# Minibinder mutations against Cellulomonas Hcp

The target is the type VI secretion system tube protein Hcp from Cellulomonas.

Target sequence: MANAFLRLDSIPGGSVDRSHRDWIDVRSVQWSESQSGTVLAGTGAGTGKVDARPVELTSSLGVASPLLFLACARGGHVPTATLELVHAGGRPAVVLRWQLQDVTVASYGLCDDVGAGEPVDAFSLTFRTLTFSYLPQRSDGSAGTPVTAGWDFVRHVPV

Starting binder sequence: MRVIFFFKNAKSFEDLEKAYEKFEKDLKKLIKESKKKNPKKYKKLKKALKMFKKVIEKELKKEQ

Predicted structure:
Amino acid sequence: MANAFLRLDSIPGGSVDRSHRDWIDVRSVQWSESQSGTVLAGTGAGTGKVDARPVELTSSLGVASPLLFLACARGGHVPTATLELVHAGGRPAVVLRWQLQDVTVASYGLCDDVGAGEPVDAFSLTFRTLTFSYLPQRSDGSAGTPVTAGWDFVRHVPV
Amino acid sequence: MRVIFFFKNAKSFEDLEKAYEKFEKDLKKLIKESKKKNPKKYKKLKKALKMFKKVIEKELKKEQ
């Protein structure tokens, strides 16, 4: 039900969404994290280091495609990336926001989406920090108080 | 979903040229496959190849 949009610094996309013009329209996002085996090795309370896998995304081929290819090939640093999920409906509102810092395009691929007949970019992002925000919507549609948490995966401290 | 082309982050410009050569071959193959089967996909892929050529070949010339 939600639409997803990605902004990568210096990499314009082709989105025509009113609130996300020139962002990248995202078809799918997959991300997970896990704690390392040091948690099992004796900390006892789950205080081991958290391993973040890259964020994996797909999007339709467009103006961003060669820029994503180039960014991946050169290993270029992207200072900031923002992923926003928007609640679909008559009054669209951002529901989730992920802000990534010190980003690299870690992989790029071209995939053939046989079902839809549309080719897609498949790419992944590595990052240093992630700030996650849940943006609740009140019953009248107005913005509620955001709930935000962040983590620095290099220093292993809160952001 | 069928993977046509894939590479991981390259840290040198030597890898850019090799990656693009392979990408161009793989994309051209997909374009050829699409010509009769799916005209919309074919047109989109040809447009994408033009975009890639404009951006990437320009960058390759700068670095040479």

All structures and binding effects described here come from computation, not from measurement.

## The binder's strand and nearby residues

Asn9→Pro is predicted to weaken binding greatly relative to the starting design, which serves as the initial reference. In the loop after the binder's strand, Asn9 hydrogen-bonds to the backbones of target Cys72 and Ala106. Proline touches both but keeps neither bond, and binder Ala10 also loses its bond to Cys72. Proline's rigid ring and lack of a hydrogen-bond donor probably account for this.

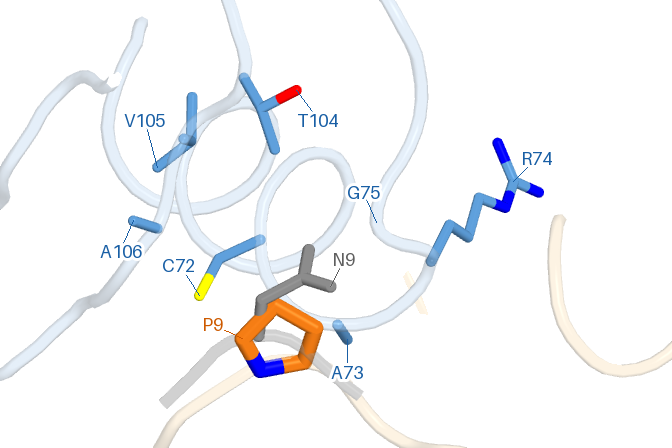
Asn9→Pro near target Cys72, Gly75 and Ala106, with the old side chain gray, the new one orange and target residues blue. In every panel, a dashed line is a polar contact in that particular model; the discussion ignores those that don't recur across predictions.

Val3→Trp + Leu45→Trp scores far below the reference. Strand residue Val3 only grazes the target, whereas Trp3 meets target Gly109, Cys111 and Ala122. In the second helix, Trp45 extends leucine's contact with target Pro119 to Leu110, Cys111, Asp112 and the Gly117 backbone. Binder Lys44, however, loses its salt bridge to target Glu118. Either bulky ring may disturb the fit.

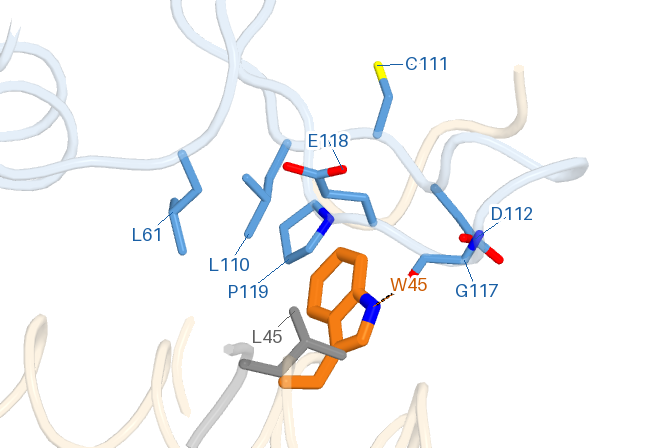
Leu45→Trp near target Leu110, Asp112 and Pro119.

## Around target Pro66 and Phe69

For Val55→Phe, the predicted effect is strongly negative. Valine in the binder's second helix rests against target Pro66, and phenylalanine also reaches Leu67 and Leu70. Binder Phe5 and Met51 meanwhile lose contact with target Phe69 and Val63, respectively, suggesting that the larger side chain displaces its neighbors.

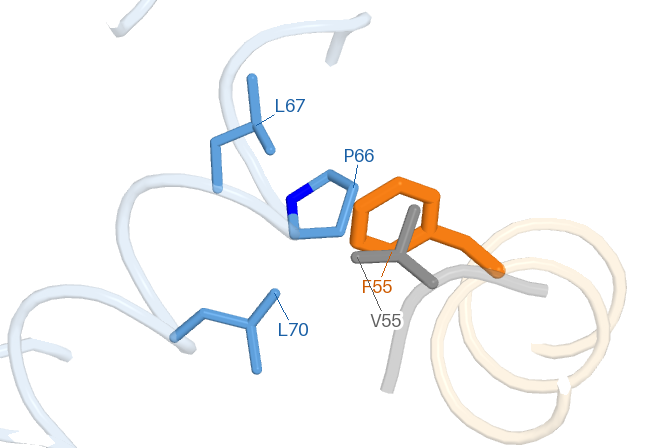
Val55→Phe beside target Pro66, Leu67 and Leu70.

Phe5→Ile + Asn38→Asp is expected to reduce affinity. Ile5 preserves the strand's backbone bond to target Leu110, but its side chain meets Leu110 instead of Phe69. Binder loop residue 38 only skims target Gly117 in either form. Losing an aromatic pairing is a plausible cause, although the added charge cannot be excluded.

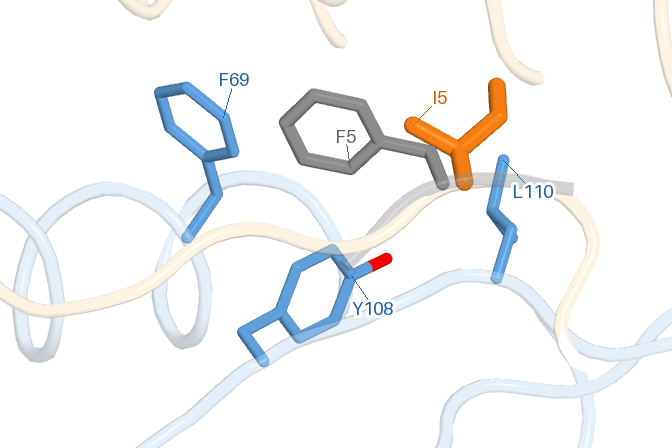
Phe5→Ile near target Phe69, Tyr108 and Leu110.

Phe52→Met is predicted to diminish binding sharply. From the second helix, Phe52 covers target Ser65, Pro66 and Phe69. The methionine variant cannot be placed reliably on the target, so its contacts are unknown. A flexible chain may be a poor substitute for a flat ring on this surface.

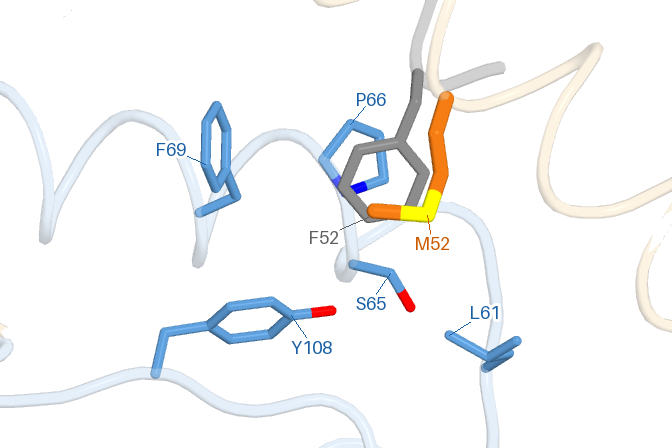
Phe52→Met with target Ser65, Pro66 and Phe69.

Leu16→Glu + Phe52→Ser also scores far below the reference, again with an uncertain binding position. Leu16, in the first helix, originally lies against target Phe69, Leu70 and Ala73. Glutamate would bring charge to that nonpolar patch, while serine removes the ring at binder position 52. Either could be responsible.

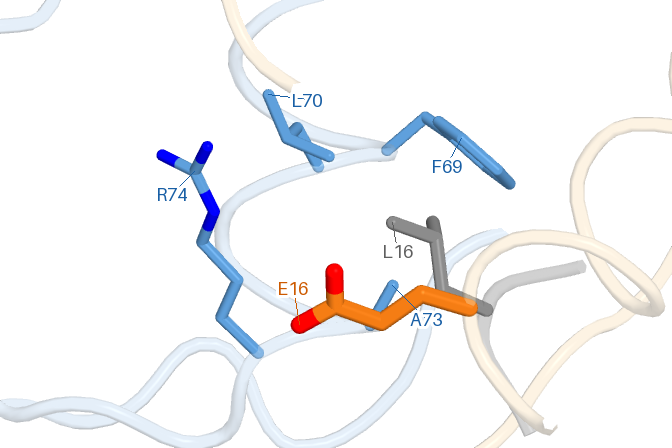
Leu16→Glu with target Phe69, Leu70 and Ala73.

## The target helix and strand edge

Ala10→Val is predicted to strengthen binding, and this candidate becomes the reference. In the binder's loop, alanine forms backbone bonds with target Cys72 and Gly75 and touches Ala73, whereas valine has no consistent partner. Elsewhere, binder Leu27 gains contact with target Leu110, and binder Leu16 loses target Ala73. These contacts do not clearly explain the gain.

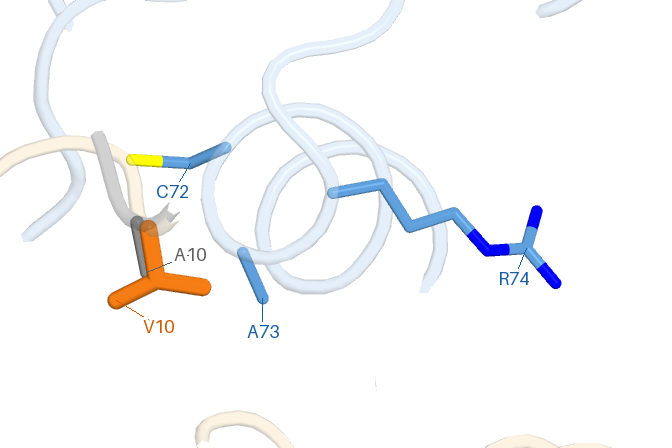
Ala10→Val near target Cys72, Ala73 and Arg74.

Ile56→Trp is expected to reduce affinity substantially. Isoleucine in the second helix fits against target Phe69 and Leu70, but tryptophan makes no lasting contact. Binder Leu16 loses those same two partners, which suggests that the large ring disrupts the shared hydrophobic patch.

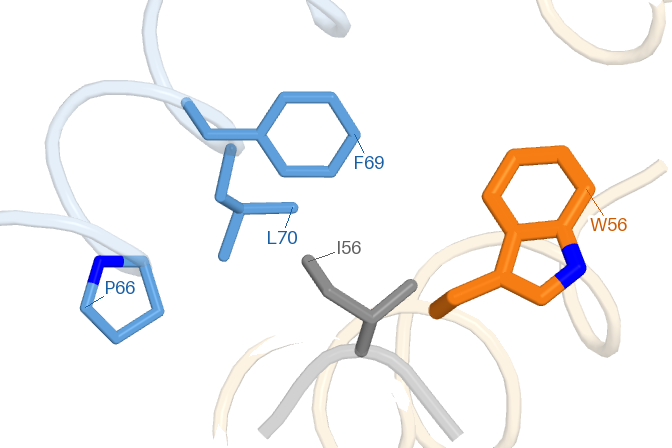
Ile56→Trp near target Pro66, Phe69 and Leu70.

The predicted effect of Arg2→Leu is large and negative. Near the start of the binder's strand, arginine holds target Asp112 through both a salt bridge and a backbone hydrogen bond. Leucine makes neither and merely brushes target Cys111 and Asp112. Charge pairing may help secure this end of the strand.

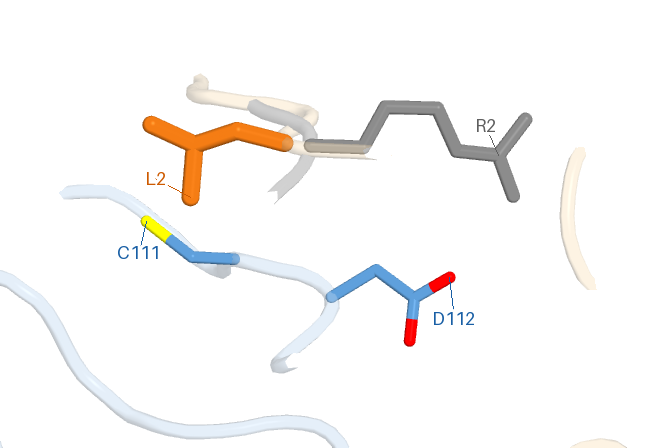
Arg2→Leu beside target Cys111 and Asp112.

Val10→Met leaves predicted binding about the same, and valine is retained. Neither side chain engages the target consistently from this loop position, which may explain why the exchange matters little.

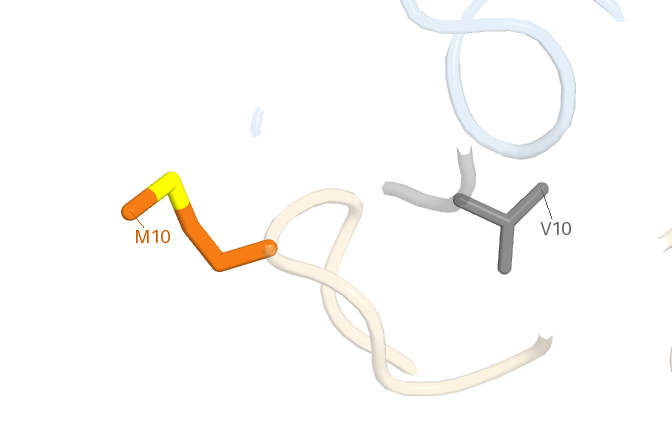
Val10→Met, with the old binder laid onto the new pose and no target residue close enough to draw.

## The nonpolar surface from target Phe69 to Leu110

Phe23→Met + Glu59→Gln is predicted to weaken binding considerably. In the first helix, Phe23 spans target Phe69 and Leu110, while methionine reaches only Phe69. Position 59 in the second helix touches target Leu70 either way, although glutamine removes a negative charge near target Arg74. The salt bridge from binder Arg2 to target Asp112 also disappears. Neither mutation can be singled out.

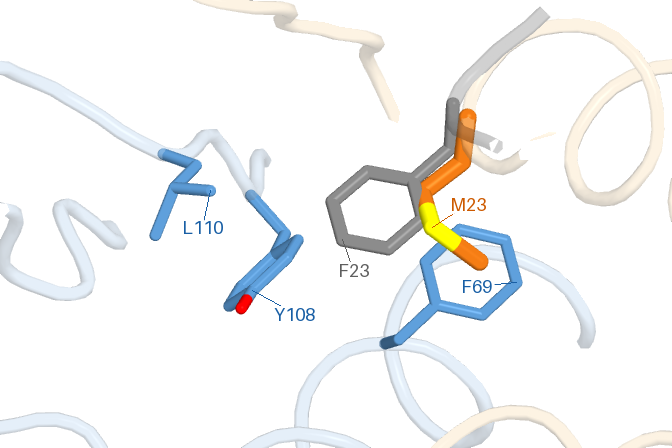
Phe23→Met near target Phe69, Tyr108 and Leu110.

Phe7→Ile + Val10→Trp scores far below the reference. At the strand's end, Ile7 retains phenylalanine's contacts with target Phe69, Cys72, Ala73 and Tyr108, including the Tyr108 backbone bond. Trp10 adds contact with target Ala73, but binder Leu16, Leu27 and Lys41 each lose a partner. Branching at position 7 or bulk at position 10 may shift the binder.

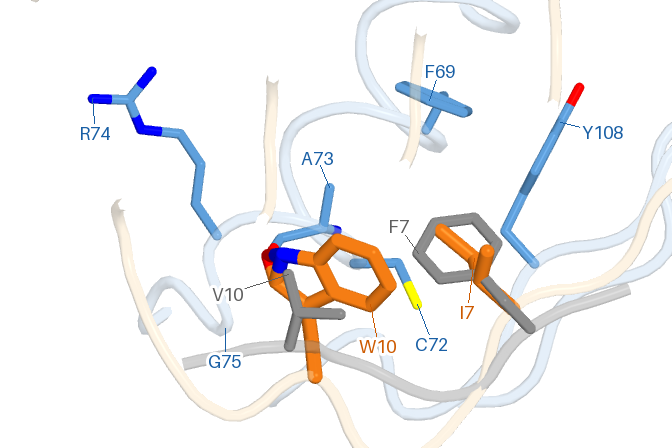
Phe7→Ile + Val10→Trp near target Phe69, Cys72, Ala73 and Tyr108.

Phe7→Met + Met51→Leu is predicted to boost binding, and both mutations enter the reference. Met7 keeps the same target partners and backbone bond as phenylalanine. In the second helix, Leu51 retains target Val63 and exchanges Gly62 for Pro66. Binder Phe5 gains target Tyr108, while binder Asn9 bonds to the backbones of target Cys72 and Val105 in place of Ala106. A better nonpolar fit is plausible, but neither mutation is tested alone.

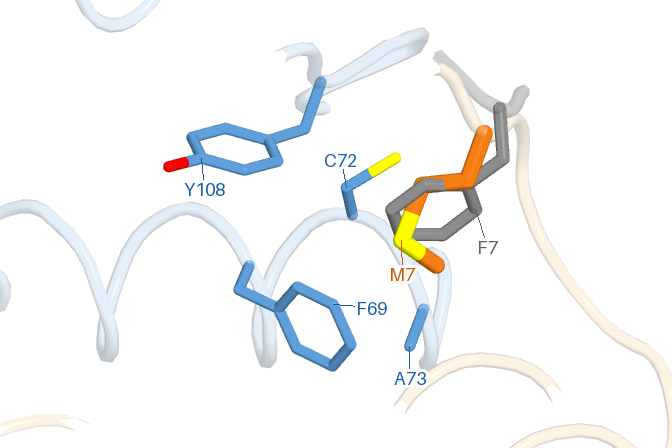
Phe7→Met near target Phe69, Cys72, Ala73 and Tyr108.

## The binder's helices

Lys44→Leu + Ile56→Leu is expected to leave affinity essentially unchanged and is not carried forward. Leu44 replaces the salt bridge to target Glu118 with packing against Glu118 and Pro119. Leu56, like the similarly sized isoleucine, meets target Pro66, Phe69 and Leu70. The salt bridge appears dispensable, unless the two mutations offset each other.

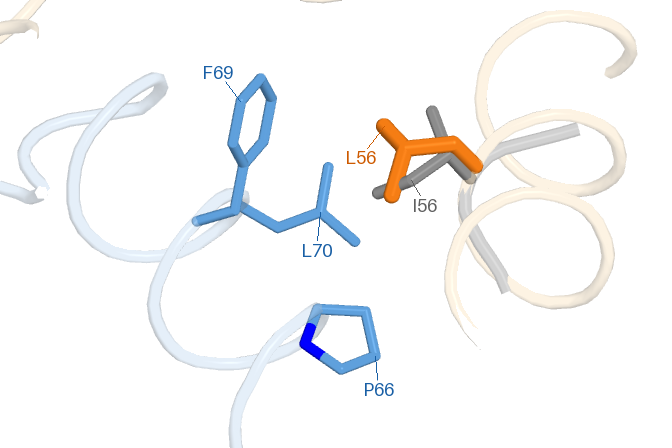
Ile56→Leu beside target Pro66, Phe69 and Leu70.

Leu16→Phe scores level with the reference, so leucine stays. In this reference Leu16 lies only loosely against target Phe69, Leu70 and Ala73, and phenylalanine engages all three. Binder Ala48 loses contact with target Leu61, while binder Glu33 no longer sits close to the like-charged target Asp112. Gains and losses may cancel.

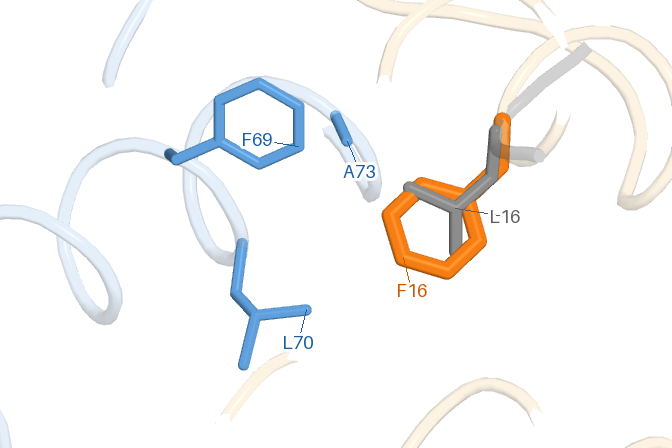
Leu16→Phe beside target Phe69, Leu70 and Ala73.

Leu27→Val is predicted to diminish binding and is not kept. Leucine extends from the first helix onto target Leu110, which the shorter valine hardly reaches. Binder Asn9 also rearranges its hydrogen bonds, but the lost hydrophobic contact is the simplest explanation.

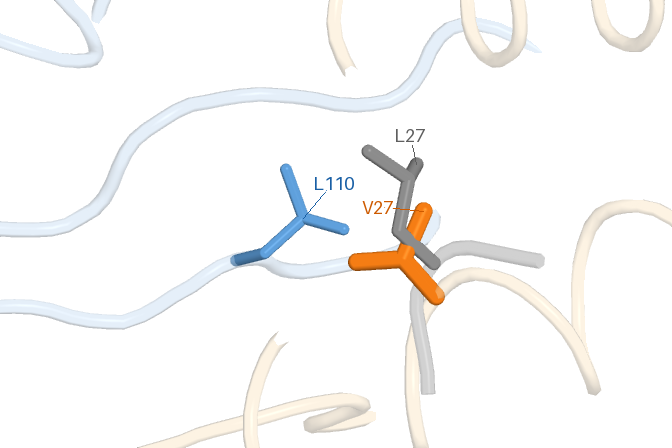
Leu27→Val near target Leu110.

## The resulting interface

The best design carries Phe7→Met + Ala10→Val + Met51→Leu. It is predicted to bind far more strongly than the starting design, and its interface is modelled with confidence.

Final binder sequence: MRVIFFMKNVKSFEDLEKAYEKFEKDLKKLIKESKKKNPKKYKKLKKALKLFKKVIEKELKKEQ

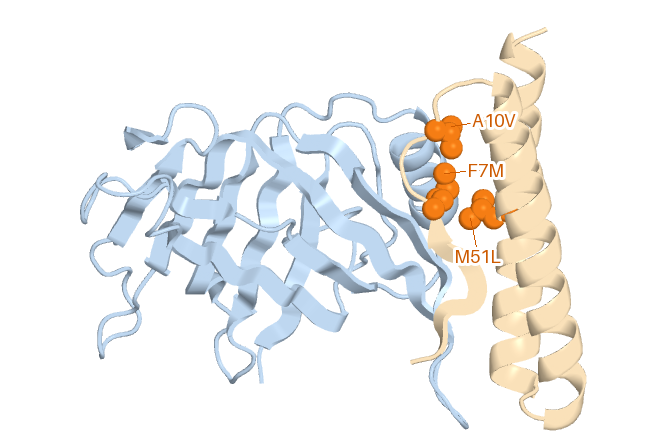
The final complex, with the target pale blue, the binder pale orange and side chains that differ from the start as orange spheres.

The predictions favor a binder strand whose residues 2, 4, 5 and 7 form backbone bonds with target Asp112, Leu110 and Tyr108. Arginine at binder position 2 supplies a complementary charge, and Asn9 provides hydrogen bonds just beyond the strand. Leucine and proline, respectively, fare poorly at these two positions.

Beside the strand, the predictions favor closely fitted nonpolar side chains over target Pro66, Phe69, Leu70 and Leu110. On the binder, these include an aromatic ring at 52, a compact valine at 55, isoleucine or leucine at 56, and leucine's reach at 27. Evidence from paired mutations also supports keeping Phe5 and Phe23 and using Met7 with Leu51. Binder position 10 suits valine or methionine, and position 16 accepts leucine or phenylalanine.

Added bulk is the main thing to avoid: phenylalanine at binder position 55 and every candidate that introduces tryptophan are predicted to weaken binding greatly, even where the new ring touches more of the target.